Mutating a minibinder against the phosphocarrier protein HPr

The target was the phosphocarrier protein HPr from Vibrio breoganii.

Target sequence: MKKFQDVVIGDANGLHTRPAAKLAKKASEFKSDITLFYRDGSANAKNLKDIVDLRVQGNATVALSAEGPDSEQALTDLRDLLKEA

Starting binder sequence: SAAEDDEDAETLKFAARQLIQMLQRLLEDEDISPDRLRETFRVLERIMRDVEEREERLERRLRRHGRPPLDDEAERYFRIQRRLARRVRRRIQ

Predicted starting complex, target first:
Amino acid sequence: MKKFQDVVIGDANGLHTRPAAKLAKKASEFKSDITLFYRDGSANAKNLKDIVDLRVQGNATVALSAEGPDSEQALTDLRDLLKEA
Amino acid sequence: SAAEDDEDAETLKFAARQLIQMLQRLLEDEDISPDRLRETFRVLERIMRDVEEREERLERRLRRHGRPPLDDEAERYFRIQRRLARRVRRRIQ
């Protein structure tokens, strides 16, 4: 079942290479399909280039969706990761 | 801290593996248009520069604190990444 959560990015510089790599690495630990949404775009949250291409600004609001057997834990962990400054 | 250095090293290795996969797919894509190839590679190059800068900073931090350098696996990933990037750059030119 697909679930959605909004989260405000804690990083003042947005999802540049380092925070994007941390997100992709953590997302890759889950079996669920995970999608990150920002403005008009979306990214596979397990893919570093796709995240960087979104050009998420610091302190912006993004949405996460997850579908799969561990979707609830994935959303919880990834939301917490994104909120970290 | 040693834990933060380990996390940083694993993140850099993950990033390098992703870059390798993306570069390999570019080299294998016989149908990609020249414009799309150049556009995709520009983004990958920016990410590669960021990874290289962070790798350099991590190596300096490890030396400063008397810790071992990045392991052989990380060095291998970075070497492969650079080799593949050179091949893509040649195809663009």
């Amino acid at each position: 079942m697909k679930k959605f959560q909004d989260v405000v990015i804690g990083d003042a510089n947005g999802l540049h290479t380092r925070p994007a790599a941390k997100l992709a690495k953590k997302a890759s630990e889950f079996k669920s399909d995970i999608t990150l949404f920002y403005r008009d775009g979306s990214a596979n949250a397990k893919n570093l280039k796709d995240i960087v291409d979104l050009r998420v600004q610091g302190n912006a609001t993004v949405a996460l969706s997850a579908e799969g057997p561990d979707s609830e834990q994935a959303l919880t962990d990834l939301r917490d990761l994104l909120k970290e400054a | 801290s040693a834990a933060e250095d380990d996390e940083d090293a694993e993140t850099l290795k993950f990033a390098a593996r992703q870059l390798i996969q993306m570069l390999q797919r570019l080299l294998e894509d016989e149908d990609i248009s020249p414009d799309r190839l150049r556009e995709t590679f520009r983004v990958l190059e920016r990410i590669m520069r960021d990874v290289e800068e962070r790798e350099e900073r991590l190596e300096r931090r490890l030396r400063r604190h008397g810790r071992p350098p990045l392991d052989d696996e990380a060095e291998r990933y970075f070497r492969i990444q650079r080799r593949l990037a050179r091949r893509v750059r040649r195809r663009i030119q």

All structures and outcomes here were predicted by computation, and none was measured.

The first variant combined V43L and R57D. Binder V43, in helix 2, lay against target K49, while R57 made no lasting contact. There was reason to expect stronger binding from the pair, which became the baseline. L43 kept K49 and also reached target D53. D57 made no lasting contact here, though it may have suited the positive charge of target R18. Neither mutation could be credited alone.

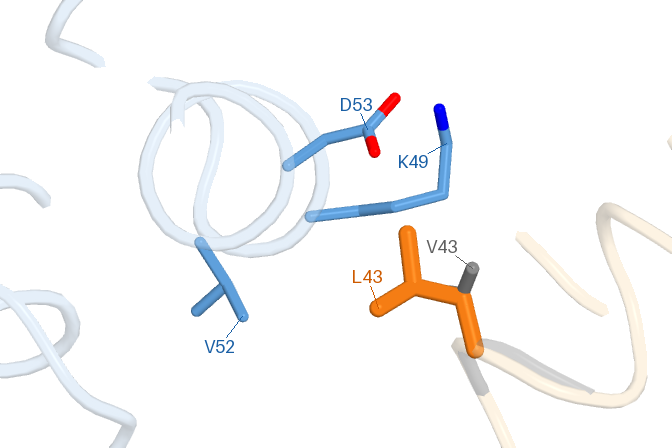
V43L beside target K49, V52 and D53, with the old side chain gray, the new one orange and target residues blue. The close-ups each come from a single predicted structure, whose polar contacts are dashed; the description keeps to bonds found in a majority of the models.

D50G removed a helix 2 side chain that rested against target T17 and hydrogen-bonded to it. Predicted binding suffered, and the baseline stayed. Glycine only grazed T17, and binder T40 lost contact with target K49. The missing hydrogen bond was a likely cause, perhaps compounded by glycine's tendency to loosen helices.

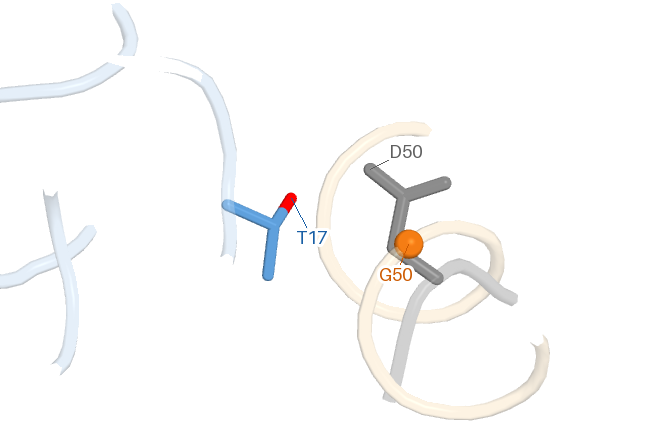
D50G beside target T17.

I80E changed a helix 3 residue that had no lasting contact with the target. The computed verdict was stabilizing for binding, and the mutation joined the baseline. E80 also stayed clear of the target, so contacts did not explain the gain.

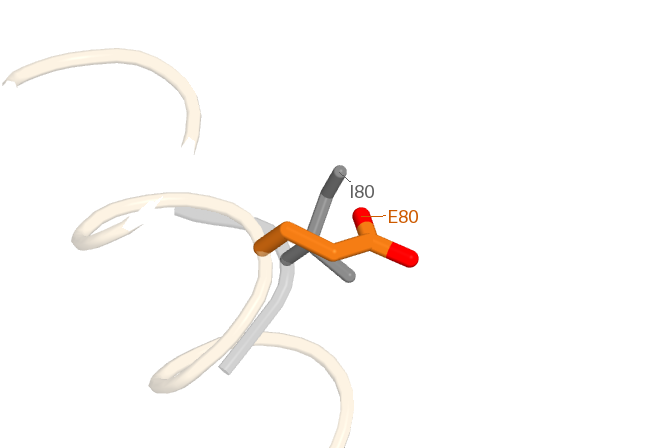
I80E, with no target residue close enough to be drawn.

A16V and R54M came together. Binder A16, in helix 1, had no regular target partner, while R54, in helix 2, pressed against the like-charged target R18. Once both were introduced, the modelled interaction strengthened, and both were carried forward. M54 still lay against R18, binder Q18 regained packing with target L48, and V16 made no lasting contact. Relief of charge repulsion was a plausible reason, although R54M was not tested alone.

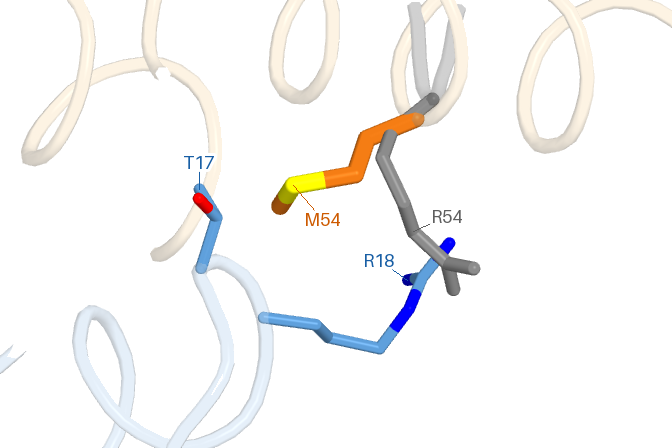
R54M beside target T17 and R18.

E7A replaced a helix 1 glutamate that formed a salt bridge with target K25. With this mutation, predicted binding held steady, and the baseline was retained. Alanine lost the contact, suggesting that the bridge contributed little, as is common for ion pairs exposed to water.

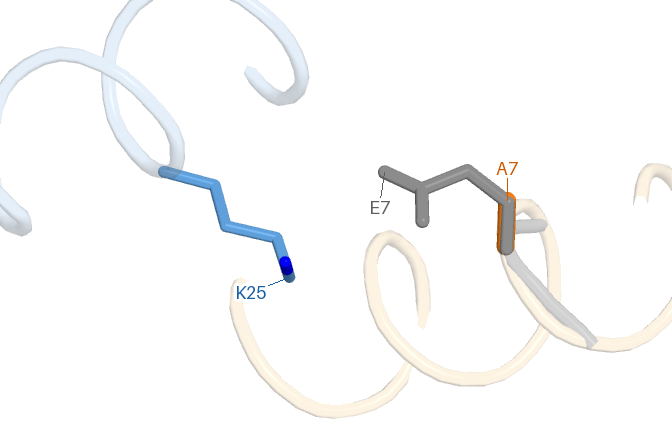
E7A beside target K25.

The next variant paired A15D with L44W. Binder A15, in helix 1, brushed target A21 and L48, and L44, in helix 2, lay against target K49. There was reason to expect much weaker binding, and the pair was dropped. D15 pressed against L48, while W44 lost K49. Binder T40 also lost K49, and T11 shifted from target K22 to K25. A charge beside leucine, an ill-fitting tryptophan, or both could have been responsible.

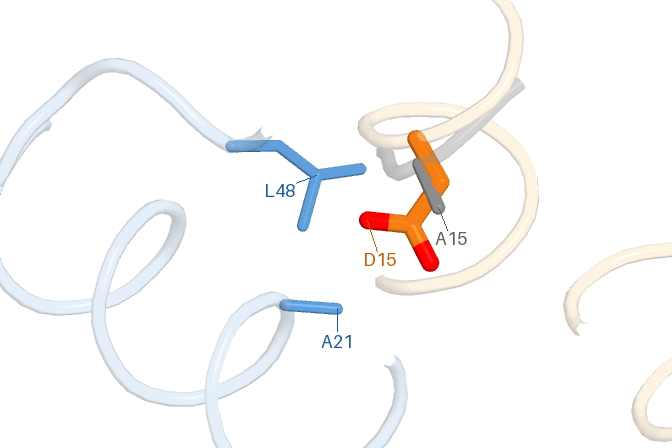
A15D beside target A21 and L48.

M22A was combined with F78L. Binder M22, in helix 1, touched target K49, whereas F78, in helix 3, had no regular partner on the target. Predicted binding was essentially unaffected, leaving the baseline in place. Neither new residue made a lasting contact, so the methionine's contact appeared dispensable.

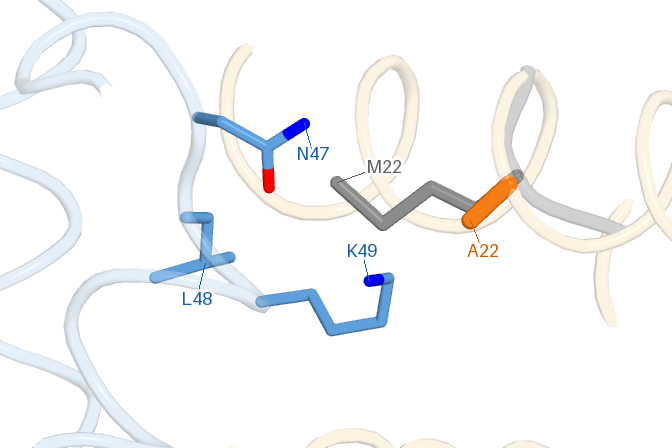
M22A beside target N47, L48 and K49.

E7L and D57E altered two salt bridges, from binder E7 to target K25 and from binder D57, in this baseline, to target R18. The computed verdict was neutral for binding, and neither was kept. L7 only skimmed K25, again suggesting that this bridge mattered little. E57 preserved both the negative charge and the bridge to R18.

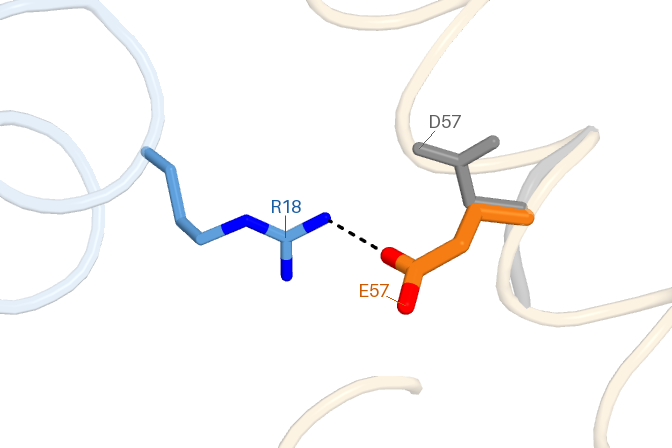
D57E beside target R18.

L43F put an aromatic ring where binder L43 touched target K49 and D53. Once it was introduced, the modelled interaction persisted about as before, and leucine stayed. F43 added target V52 to those contacts, while binder T40 lost K49. The site apparently had room for a ring but gained nothing overall from it.

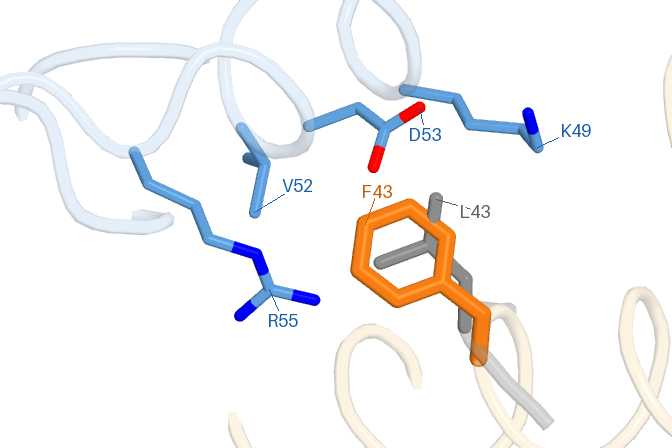
L43F beside target K49, V52, D53 and R55.

Q18L replaced a helix 1 glutamine that hydrogen-bonded to the backbone of target K46 and L48 and nestled against L48. With this mutation, predicted binding weakened, so Q18 was retained. Leucine only brushed target A24, K46 and L48, and binder R61 came near the like-charged target R18. A hydrocarbon side chain cannot form hydrogen bonds, which probably left the target backbone without its partner.

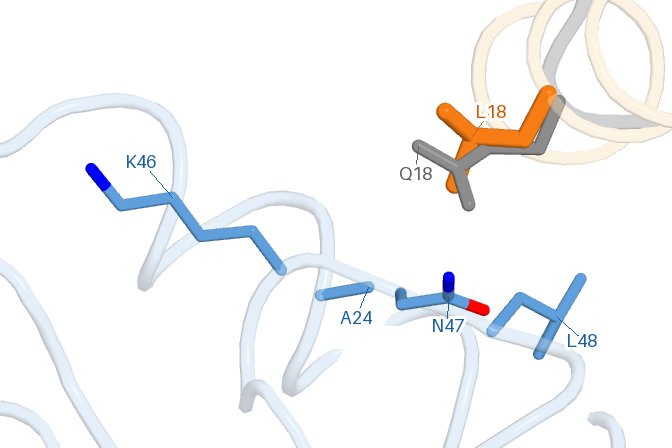
Q18L beside target A24, K46, N47 and L48.

F14I was paired with T40Q. Binder F14, in helix 1, covered target A24, K25 and S28, and T40, in helix 2, touched target K49. There was reason to expect far weaker binding, and both were discarded. I14 kept only K25, and binder Q18 lost its packing with target L48. Q40 hydrogen-bonded to K49 and binder E10 settled against K25, evidently without compensating. Loss of the broad aromatic face was a likely cause, though T40Q may have contributed.

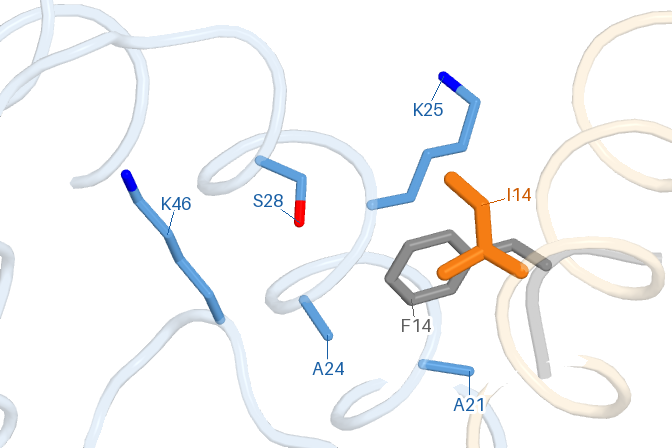
F14I beside target A21, A24, K25, S28 and K46.

D8T changed a helix 1 aspartate that, in this baseline, only grazed target R18 and K22. Predicted binding was about the same, and the baseline stood. T8 brushed R18, and binder Q18 lost its packing with target L48. The acid seemed too peripheral to matter much.

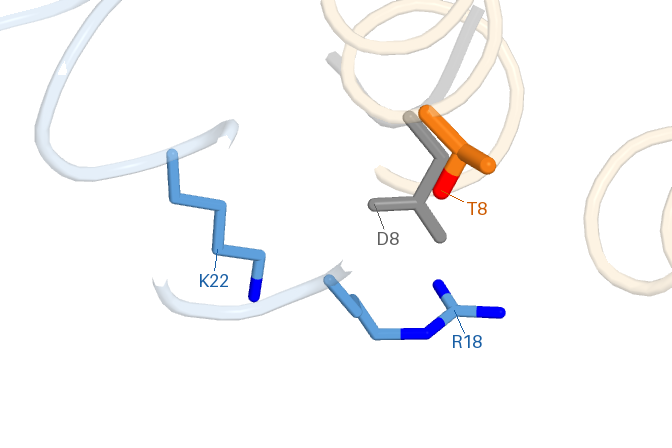
D8T beside target R18 and K22.

T11N was combined with M22A. Binder T11, in helix 1, rested against target A21 and K22, and M22 against target K49. The computed verdict was neutral, and neither was adopted. N11 only skimmed A21, K22 and K25, while A22 again lost K49. Close packing at these positions appeared optional.

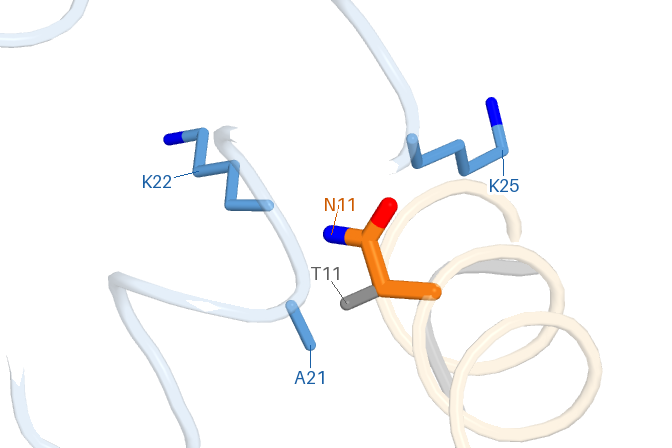
T11N beside target A21, K22 and K25.

E7Q and M54F changed the binder's salt bridge partner for target K25 and the methionine lying against target R18. Once both were introduced, the modelled interaction remained much the same, as did the baseline. Q7 lost K25, while F54 maintained contact with R18. Either uncharged side chain at position 54 seemed able to lie along the arginine without repelling it.

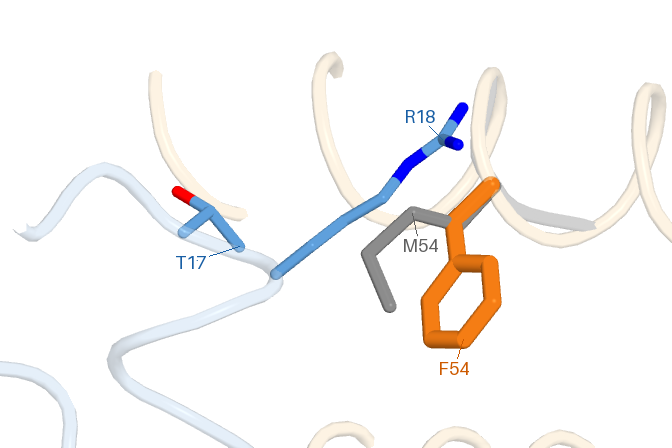
M54F beside target T17 and R18.

D57Y replaced the helix 2 aspartate that formed a salt bridge with target R18. With this mutation, predicted binding held steady, and D57 stayed. Tyrosine made no lasting contact, implying that the bridge was not essential. If R57D had helped earlier, removing the positive charge may have mattered more than adding a negative one.

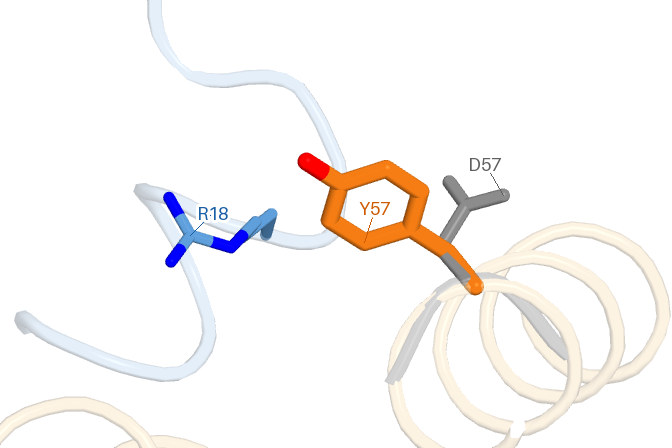
D57Y beside target R18.

E10K came with L43Y. Binder E10, in helix 1, grazed target K25, and L43 touched target K49 and D53. There was reason to expect weaker binding, and the pair was set aside. Y43 contacted K49, V52 and D53 and hydrogen-bonded to D53 and the V52 backbone, while binder T40 lost K49. K10 lay against the like-charged K25. Since phenylalanine had been tolerated at position 43, suspicion fell on the new lysine or the cost of burying tyrosine's hydroxyl.

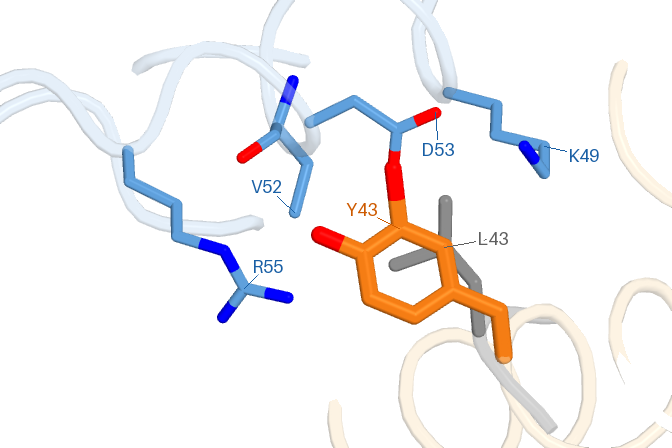
L43Y beside target K49, V52, D53 and R55.

A15I and L44T replaced the binder alanine that brushed target A21 and L48 and the leucine beside target K49. Predicted binding suffered greatly, and the baseline was unchanged. I15 pressed against A21 and L48, but T44 lost K49. Binder T11 lost target A21 and K22, F14 lost target S28, and R61 approached target R18. As with A15D, a larger residue may have wedged the surfaces apart, but both variants also removed L44, so the effects could not be separated.

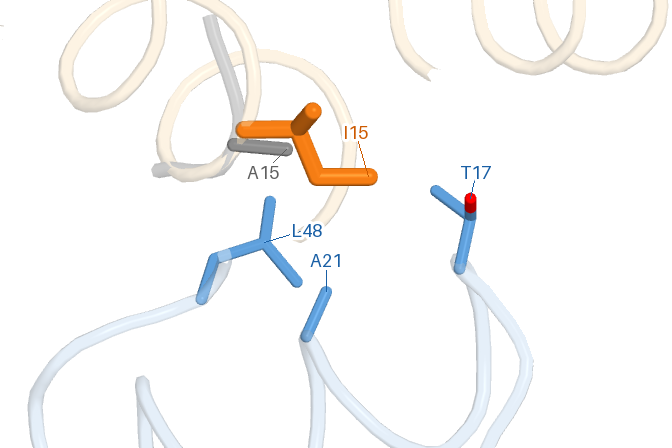
A15I beside target T17, A21 and L48.

D50L put a similarly sized hydrophobic residue in place of the binder aspartate hydrogen-bonded to target T17. The computed verdict was strongly destabilizing for binding, and D50 was kept. Leucine still lay against T17 but offered no hydrogen bond. Together with D50G, this suggested that the site needed a polar partner, and that covering the threonine hydroxyl with hydrocarbon was worse than leaving a gap.

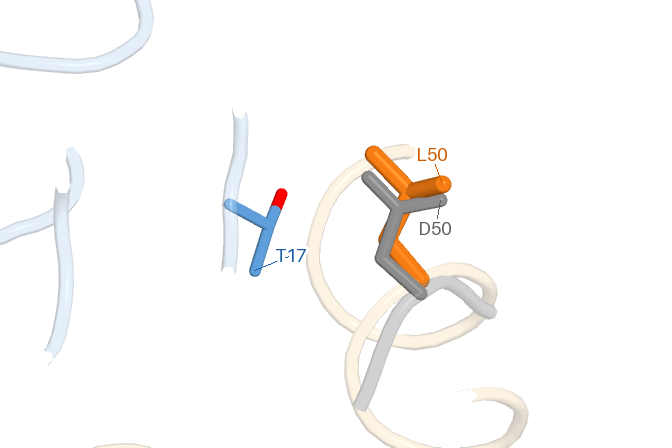
D50L beside target T17.

The best design carried A16V, V43L, R54M, R57D and I80E. It was predicted to bind far better than the starting binder, with a confidently modelled interface.

Final binder sequence: SAAEDDEDAETLKFAVRQLIQMLQRLLEDEDISPDRLRETFRLLERIMRDVEEMEEDLERRLRRHGRPPLDDEAERYFREQRRLARRVRRRIQ

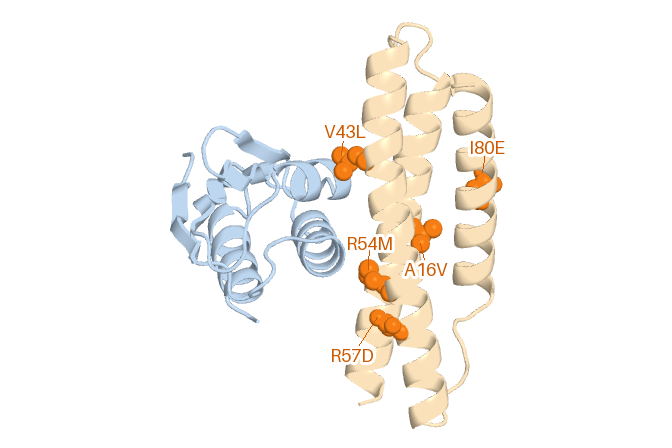
The final complex, with the target pale blue, the binder pale orange and side chains that differ from the start shown as orange spheres.

The predictions favored a binder with hydrogen-bonding side chains at two positions: D50 for target T17, and Q18 for the backbone of target K46 and L48. Leucine served poorly at both. Paired mutations also argued, less directly, for an aromatic F14 over target A24, K25 and S28, a small A15 beside target A21 and L48, and L44 against target K49. Leucine or phenylalanine suited position 43, while binder I47, never varied, lay against target L48, K49 and V52.

Near target R18, the predictions favored methionine or phenylalanine at binder position 54 and accepted an acid or tyrosine at 57. Binder positions 7, 8, 11 and 22 tolerated the substitutions tried, and the salt bridges appeared optional. The changes to avoid were losing the hydrogen bonds at positions 18 and 50 and, more tentatively, enlarging A15, replacing F14 or L44, and placing positive charges beside target R18 or K25.